User: What surface of the target does this nanobody cover? The target is a DUF3227 domain-containing protein from a Desulfurococcaceae archaeon.

Target sequence: MISRSSRVDKDELISYVRSYSLRVMPGLLNILNKVFIARFGTDMVALFLNDSKKVYETLLSLYGNEDTVTLIMSYLLIKPMLIRLGRLDLVDKALTLAMKNPEGFREMLRSLNVDL

Starting nanobody: QVKLEESGGGLVQAGGSLRLSCAASGSLSSLLVVGWFRQAPGKEREFVADITIRGGSTYYADSVKGRFTIYRDNYKNTVYLQMNSLKPEDTAVYYCNADDDSNSADYWGQGTQVTVSS

The two are predicted to dock like this:
């Protein structure tokens, strides 16, 4: 069965993104995860796959600058995720969906065989 | 390096008010967020409220919404927690915490005791 062998486990994807982003920007990821855990009981990476709009809104409240938030989401969340999925061609689309259309973002992940 | 010193704790009757202060040894302007946590005897530490330094945006735990107000005074490098309509359940050691994303560090105060009697 093709779908079982090609399915991407949600927890594995979260772990991959955490590890990747911790290696690239460990200080920033640790501080942001602390803020998200304090407010929501879950870190930024895990919340991102469940509610990407809440991550966007929280980052916007912290930085007050959409360009800064877009950069953070792109480098710490979207790009590592799409590297794991083999679809770096989708960065701009995924970023737009994650910020403005969270249900569309989740539908895109399902089309990439992510088991949400 | 930033040091945080809490003050303003004490004993207060239920329904009363108290204002906690968190004074920073350096400029607040370099910090991402400053907030308050509390720990009651026999319980885990829990989030109370925070304020983002750049925009002044505030966030509150559900248990304190409408009763507590967090605000800052940049001239004094101090963040305040105004606590109104206090309940015995608010009894805890209150800790100030600040996150500095530019230095990848966070800082904790030593804590201040708040005791609310019936």

Expert: It covers a mostly helical patch, from target Gly27 to Phe40 and around Ser61 to Tyr63, that mixes hydrophobic side chains with the positive Lys34 and Arg39. All structures and outcomes here come from structure prediction, with no binding measured. Numbering runs sequentially along each chain rather than by an antibody scheme. Each step makes one mutation in the parent, the best nanobody so far.

User: Up, down or flat: how does Leu31 to Phe affect binding?

Expert: Flat, as predicted. Neither side chain at this CDR1 position keeps a steady contact with the target, so the ring probably has nothing to add. The parent keeps Leu31.

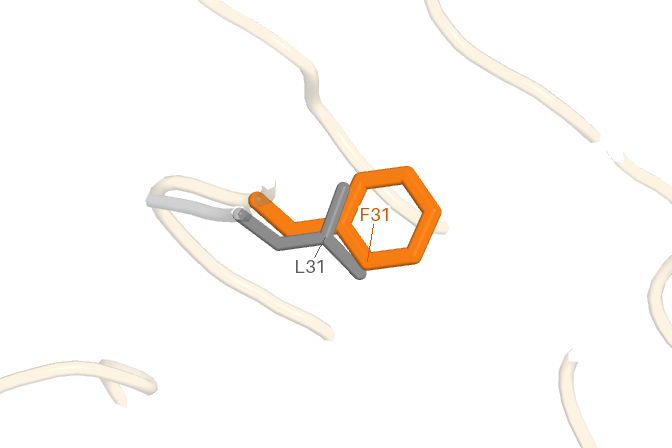
Leu31 to Phe, with the old side chain gray and the new one orange; target residues, blue in these close-ups, are too distant to appear. Only one of the repeated predictions is pictured each time, with dashes for its possible hydrogen bonds; the text goes by what most predictions agree on, which may be fewer bonds.

User: Does the Asp50 to Glu variant bind less well than the parent?

Expert: Yes, less well in the model. Both acids form a salt bridge from CDR2 to target Arg39, but with Glu, the binder's Tyr59 loses its contact with target Phe40. The extra methylene may disturb the local fit, and Asp50 stays.

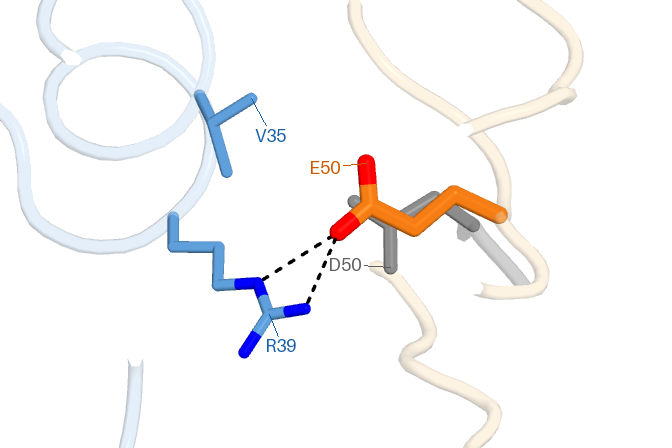
Asp50 to Glu, with target Val35 and Arg39.

User: Does Ser57 to Leu strengthen the hold on the target?

Expert: No, predicted binding weakens. Ser57 in CDR2 only grazes target Ser61, whereas Leu rests against it. That added contact doesn't explain the decline, and Ser57 remains.

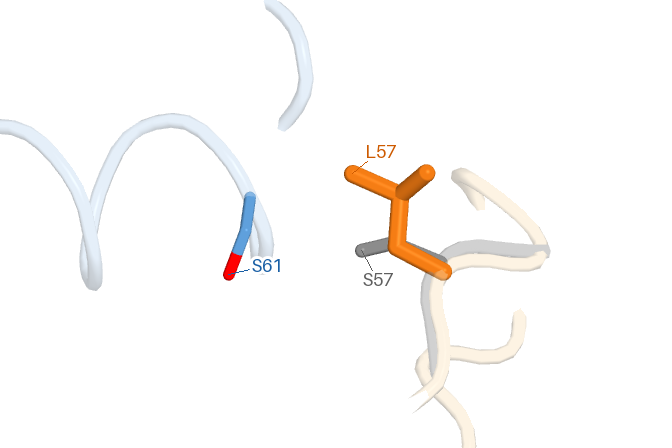
Ser57 to Leu, with target Ser61.

User: Does Asp100 to Trp make the binder stick better?

Expert: No, modelled binding is worse. Asp100 in CDR3 just brushes target Ile31, while Trp spreads over Ile31, Lys34, Val35 and Ala38. The binder shifts, however, losing hydrogen bonds from its Thr52 to the target's Ser61 backbone and from its Asn97 to target Lys34. Its Asp99 also leaves Ile31. Accommodating the ring seems to cost more than it brings, so Asp100 stays.

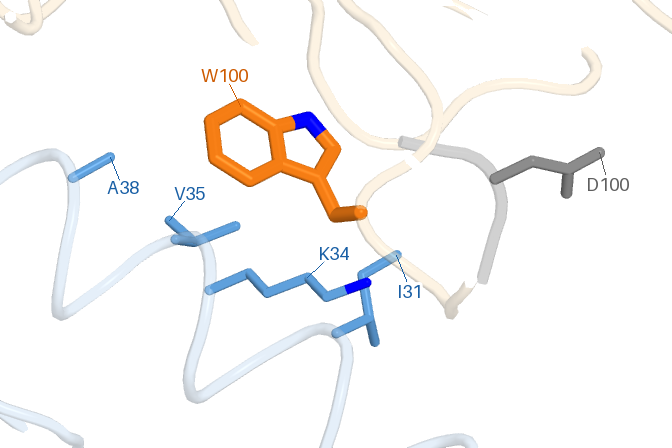
Asp100 to Trp, with the old binder laid onto the new pose, and target Ile31, Lys34, Val35 and Ala38.

User: Is binding up, down or flat with Asp101 to Val?

Expert: Down sharply, by prediction. Asp101 in CDR3 hydrogen-bonds to target Tyr63, which a Val side chain cannot do. The variant has no reliable placement on the target, suggesting that this bond helps anchor the loop. Asp101 is retained.

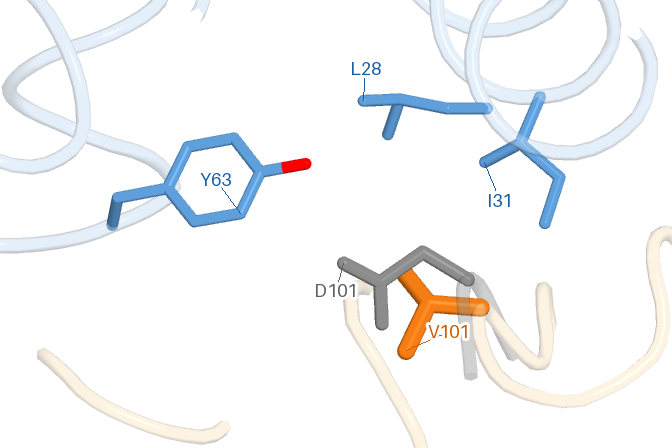
Asp101 to Val, with target Leu28, Ile31 and Tyr63.

User: Does the Ser29 to Asn variant bind less well than the parent?

Expert: No, it is predicted to bind better. Neither residue at this CDR1 position touches the target consistently, so contacts leave the gain unexplained. Asn29 joins the parent.

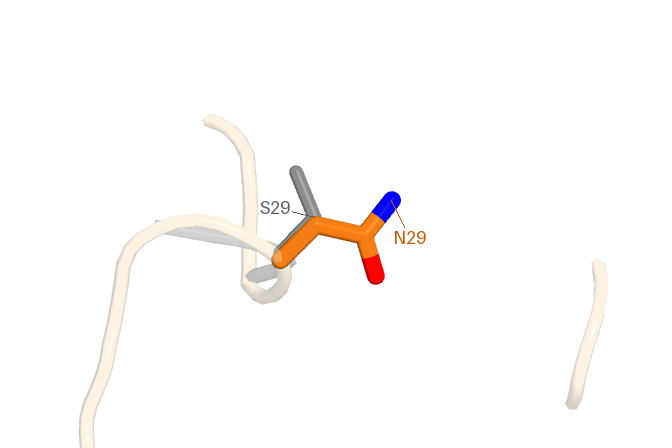
Ser29 to Asn, with no target residue near enough to draw.

User: Does Gly55 to Val strengthen the binder's grip?

Expert: Yes, computed binding strengthens. Gly55 in CDR2 skims the target from Ser61 to Gly64, while Val settles against Ser61. A compact side chain plausibly fills space that glycine leaves empty. Val55 is carried forward.

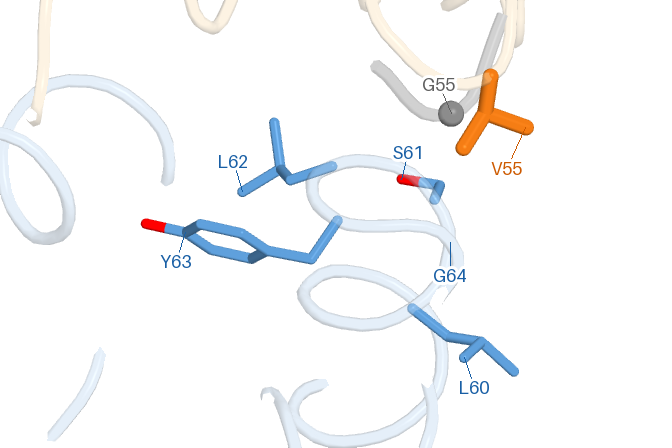
Gly55 to Val, with target Leu60 through Gly64.

User: Does Asp106 to Glu help the binder stick?

Expert: No, predicted binding stays roughly where it is. Either acid at this CDR3 position lies against target Lys34 and forms a salt bridge with it. The flexible lysine can presumably accommodate both lengths. The parent keeps Asp106.

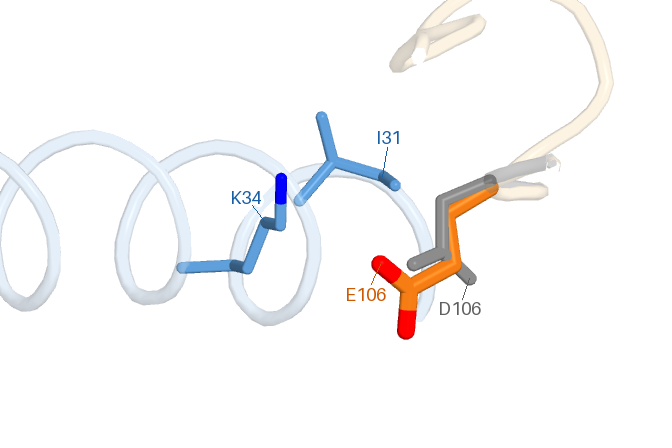
Asp106 to Glu, with target Ile31 and Lys34.

User: Up, down or flat for Asp99 to Leu?

Expert: Up, in the model. Asp99 in CDR3 sits against target Ile31 and Lys34, forming a salt bridge with the lysine. Leu touches both residues but gives up the bridge, and the binder's Asn97 also loses its hydrogen bond to Lys34. A hydrocarbon side chain likely suits Ile31 and the lysine's nonpolar stem well enough to outweigh those losses. Leu99 enters the parent, alongside Asn29 and Val55.

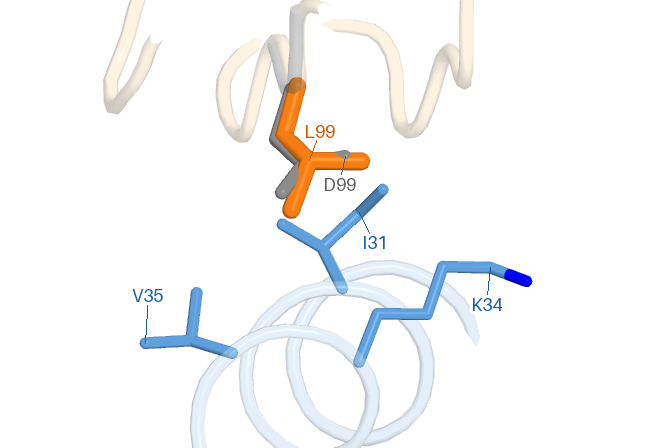
Asp99 to Leu, with target Ile31, Lys34 and Val35.

User: Does the Asp50 to Arg variant bind less well than the parent?

Expert: Yes, far less well by prediction. A long, positive side chain replaces the acid that pairs with target Arg39, and the model finds no dependable binding arrangement. Charge repulsion and bulk are both plausible causes. Given the Glu result too, this site seems to need an acid of the shorter length, and Asp50 stays.

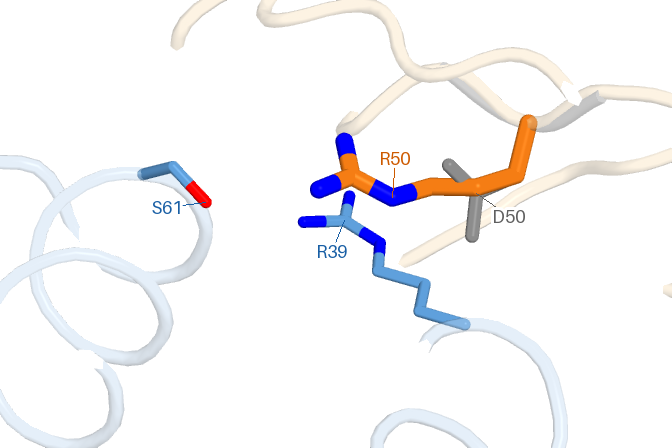
Asp50 to Arg, with the variant laid onto the earlier design's pose, and target Arg39 and Ser61.

User: Does the binder's Leu32 to Lys strengthen its hold?

Expert: No, modelled binding gets much weaker. Lys still lies against target Leu62 and Tyr63, as Leu does from CDR1, but its neighbors rearrange. The binder's Arg54 and Asp101 lose their packing against Tyr63, and Asp101 meets target Ile31 while Leu99 leaves it. A charge probably sits badly on this hydrophobic patch, so the parent keeps Leu32.

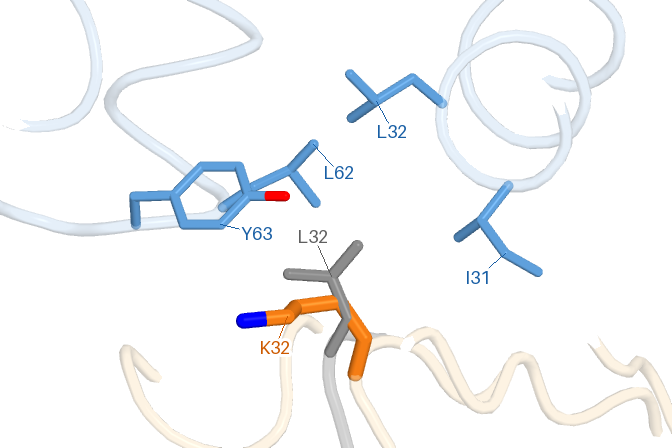
Binder Leu32 to Lys, with the target's Ile31, Leu32, Leu62 and Tyr63.

User: Does Asp106 to Asn make the binder stick better?

Expert: No, expected binding is about the same. Asn stays against target Lys34 but loses the salt bridge. With Asp, Glu and Asn all comparable, that charge pair appears to contribute little. Asp106 remains.

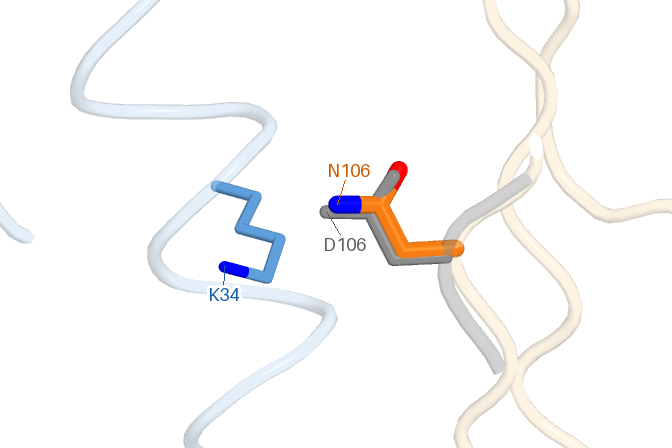
Asp106 to Asn, with target Lys34.

User: Does Thr52 to Gln send binding up, down or leave it flat?

Expert: Down steeply, as computed. Thr52 in CDR2 nestles against target Ser61 and Leu62 and hydrogen-bonds to the Ser61 backbone. Gln keeps only the Leu62 contact and bonds to that residue's backbone instead. The binder's Ser57 picks up a bond to the Ser61 backbone, but both it and Val55 lose their packing there, and Arg54 comes off target Tyr63. The longer side chain seems to pry the loop out of place. Thr52 stays.

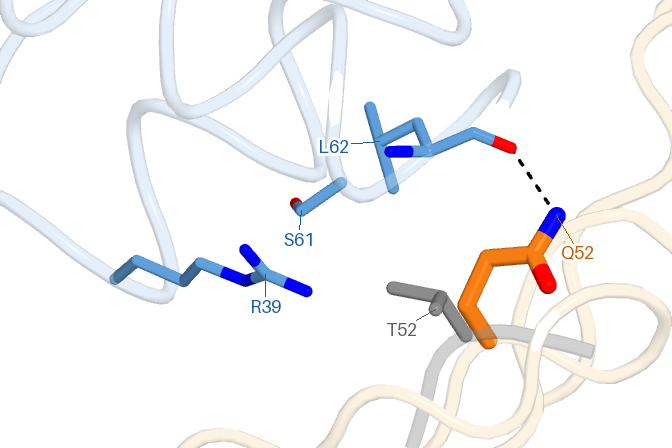
Thr52 to Gln, with target Arg39, Ser61 and Leu62.

User: Does the Tyr59 to Trp variant bind less well than the parent?

Expert: No, just as well in the prediction. Either ring in CDR2 covers target Arg39 and Phe40, so an aromatic face appears sufficient, with no benefit from extra size. The parent keeps Tyr59.

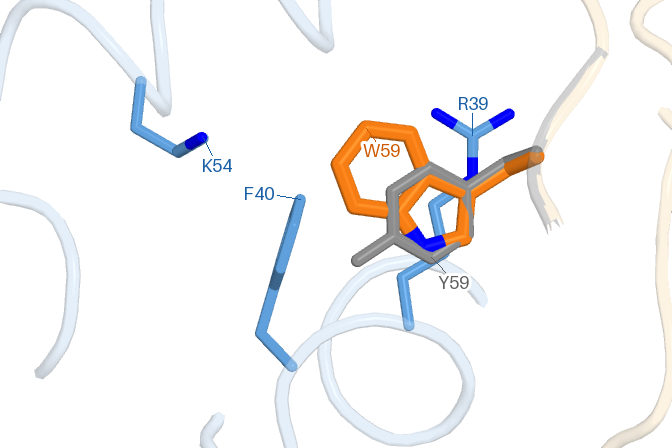
Tyr59 to Trp, with target Arg39, Phe40 and Lys54.

User: Does Thr52 to Pro strengthen the hold on the target?

Expert: No, predicted binding hardly changes. Pro loses the hydrogen bond but still fits against target Ser61 and Leu62. The binder's Ser57 trades its packing on Ser61 for a bond to that backbone, and Val55 gains contact with target Tyr63 as Arg54 loses it. Set beside Gln, this suggests that compactness matters more here than Thr's own hydrogen bond. Thr52 is retained.

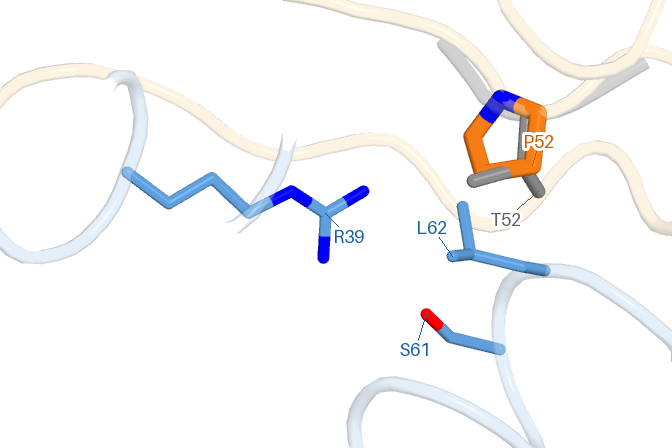
Thr52 to Pro, with target Arg39, Ser61 and Leu62.

User: Does Ala105 to Lys make the binder stick better?

Expert: No, modelled binding stays about level. Both residues at this CDR3 position merely brush target Ile31, so the added length and charge probably point toward solvent. Ala105 stays.

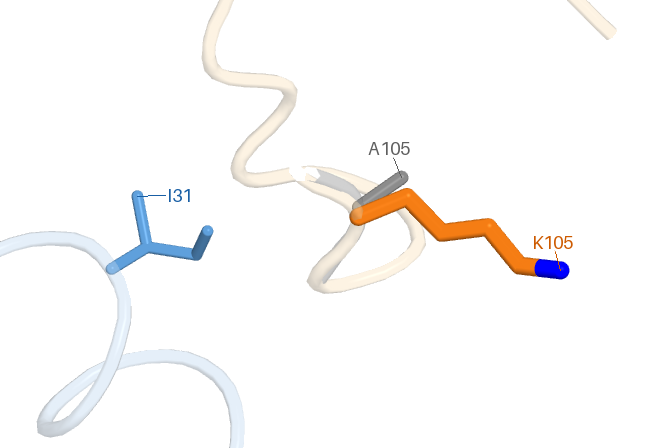
Ala105 to Lys, with target Ile31.

User: Up, down or flat: what does Val55 to Tyr do?

Expert: Down, by prediction. Val rests on target Ser61, whereas Tyr leaves it and reaches Gly64 in the adjoining loop. The ring may be too large for the spot that Val fills, so Val55 remains.

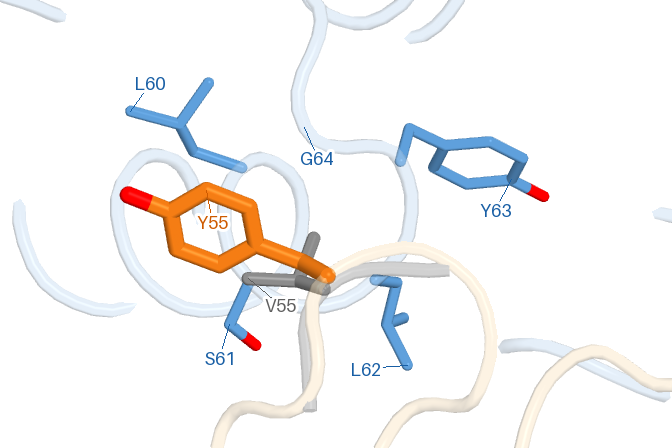
Val55 to Tyr, with target Leu60 through Gly64.

User: Which design comes out best overall?

Expert: The one combining Ser29 to Asn, Gly55 to Val and Asp99 to Leu. It is predicted to bind far better than the starting nanobody, with a confidently modelled interface.

Final nanobody: QVKLEESGGGLVQAGGSLRLSCAASGSLNSLLVVGWFRQAPGKEREFVADITIRVGSTYYADSVKGRFTIYRDNYKNTVYLQMNSLKPEDTAVYYCNALDDSNSADYWGQGTQVTVSS

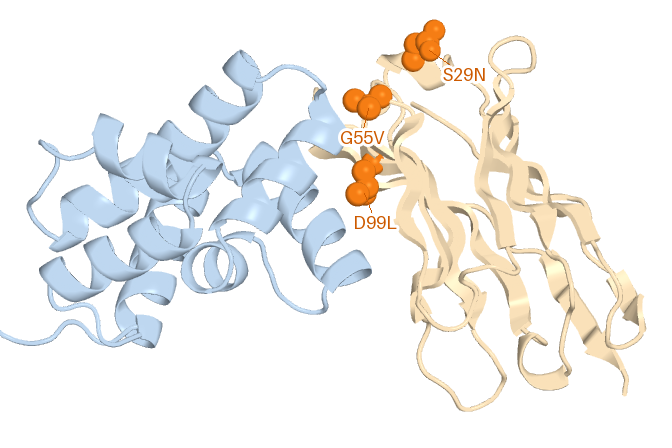
The final complex, with the target pale blue, the binder pale orange and the side chains that differ from the start as orange spheres.

User: What does this target want from a binder?

Expert: The predictions favor a short acid at binder position 50 facing target Arg39, and a hydrogen-bonding Asp101 facing target Tyr63. They favor hydrophobic side chains at binder 32, against target Leu62 and Tyr63, and at binder 99, against target Ile31 and Lys34. Around target Ser61, they prefer compact binder residues: Thr or Pro at 52, Val at 55 and Ser at 57.

Either Tyr or Trp at binder 59 serves over target Arg39 and Phe40, and binder 106 needs no charge. Asn29 is favored for reasons the contacts don't reveal. The framework's Phe37 and Phe47 rest on target Ala38 but are untested.

The predictions argue against positive charge at binder 32 or 50, Val in place of Asp101, and long or bulky side chains at 52, 55, 57 or 100, even where they create new contacts.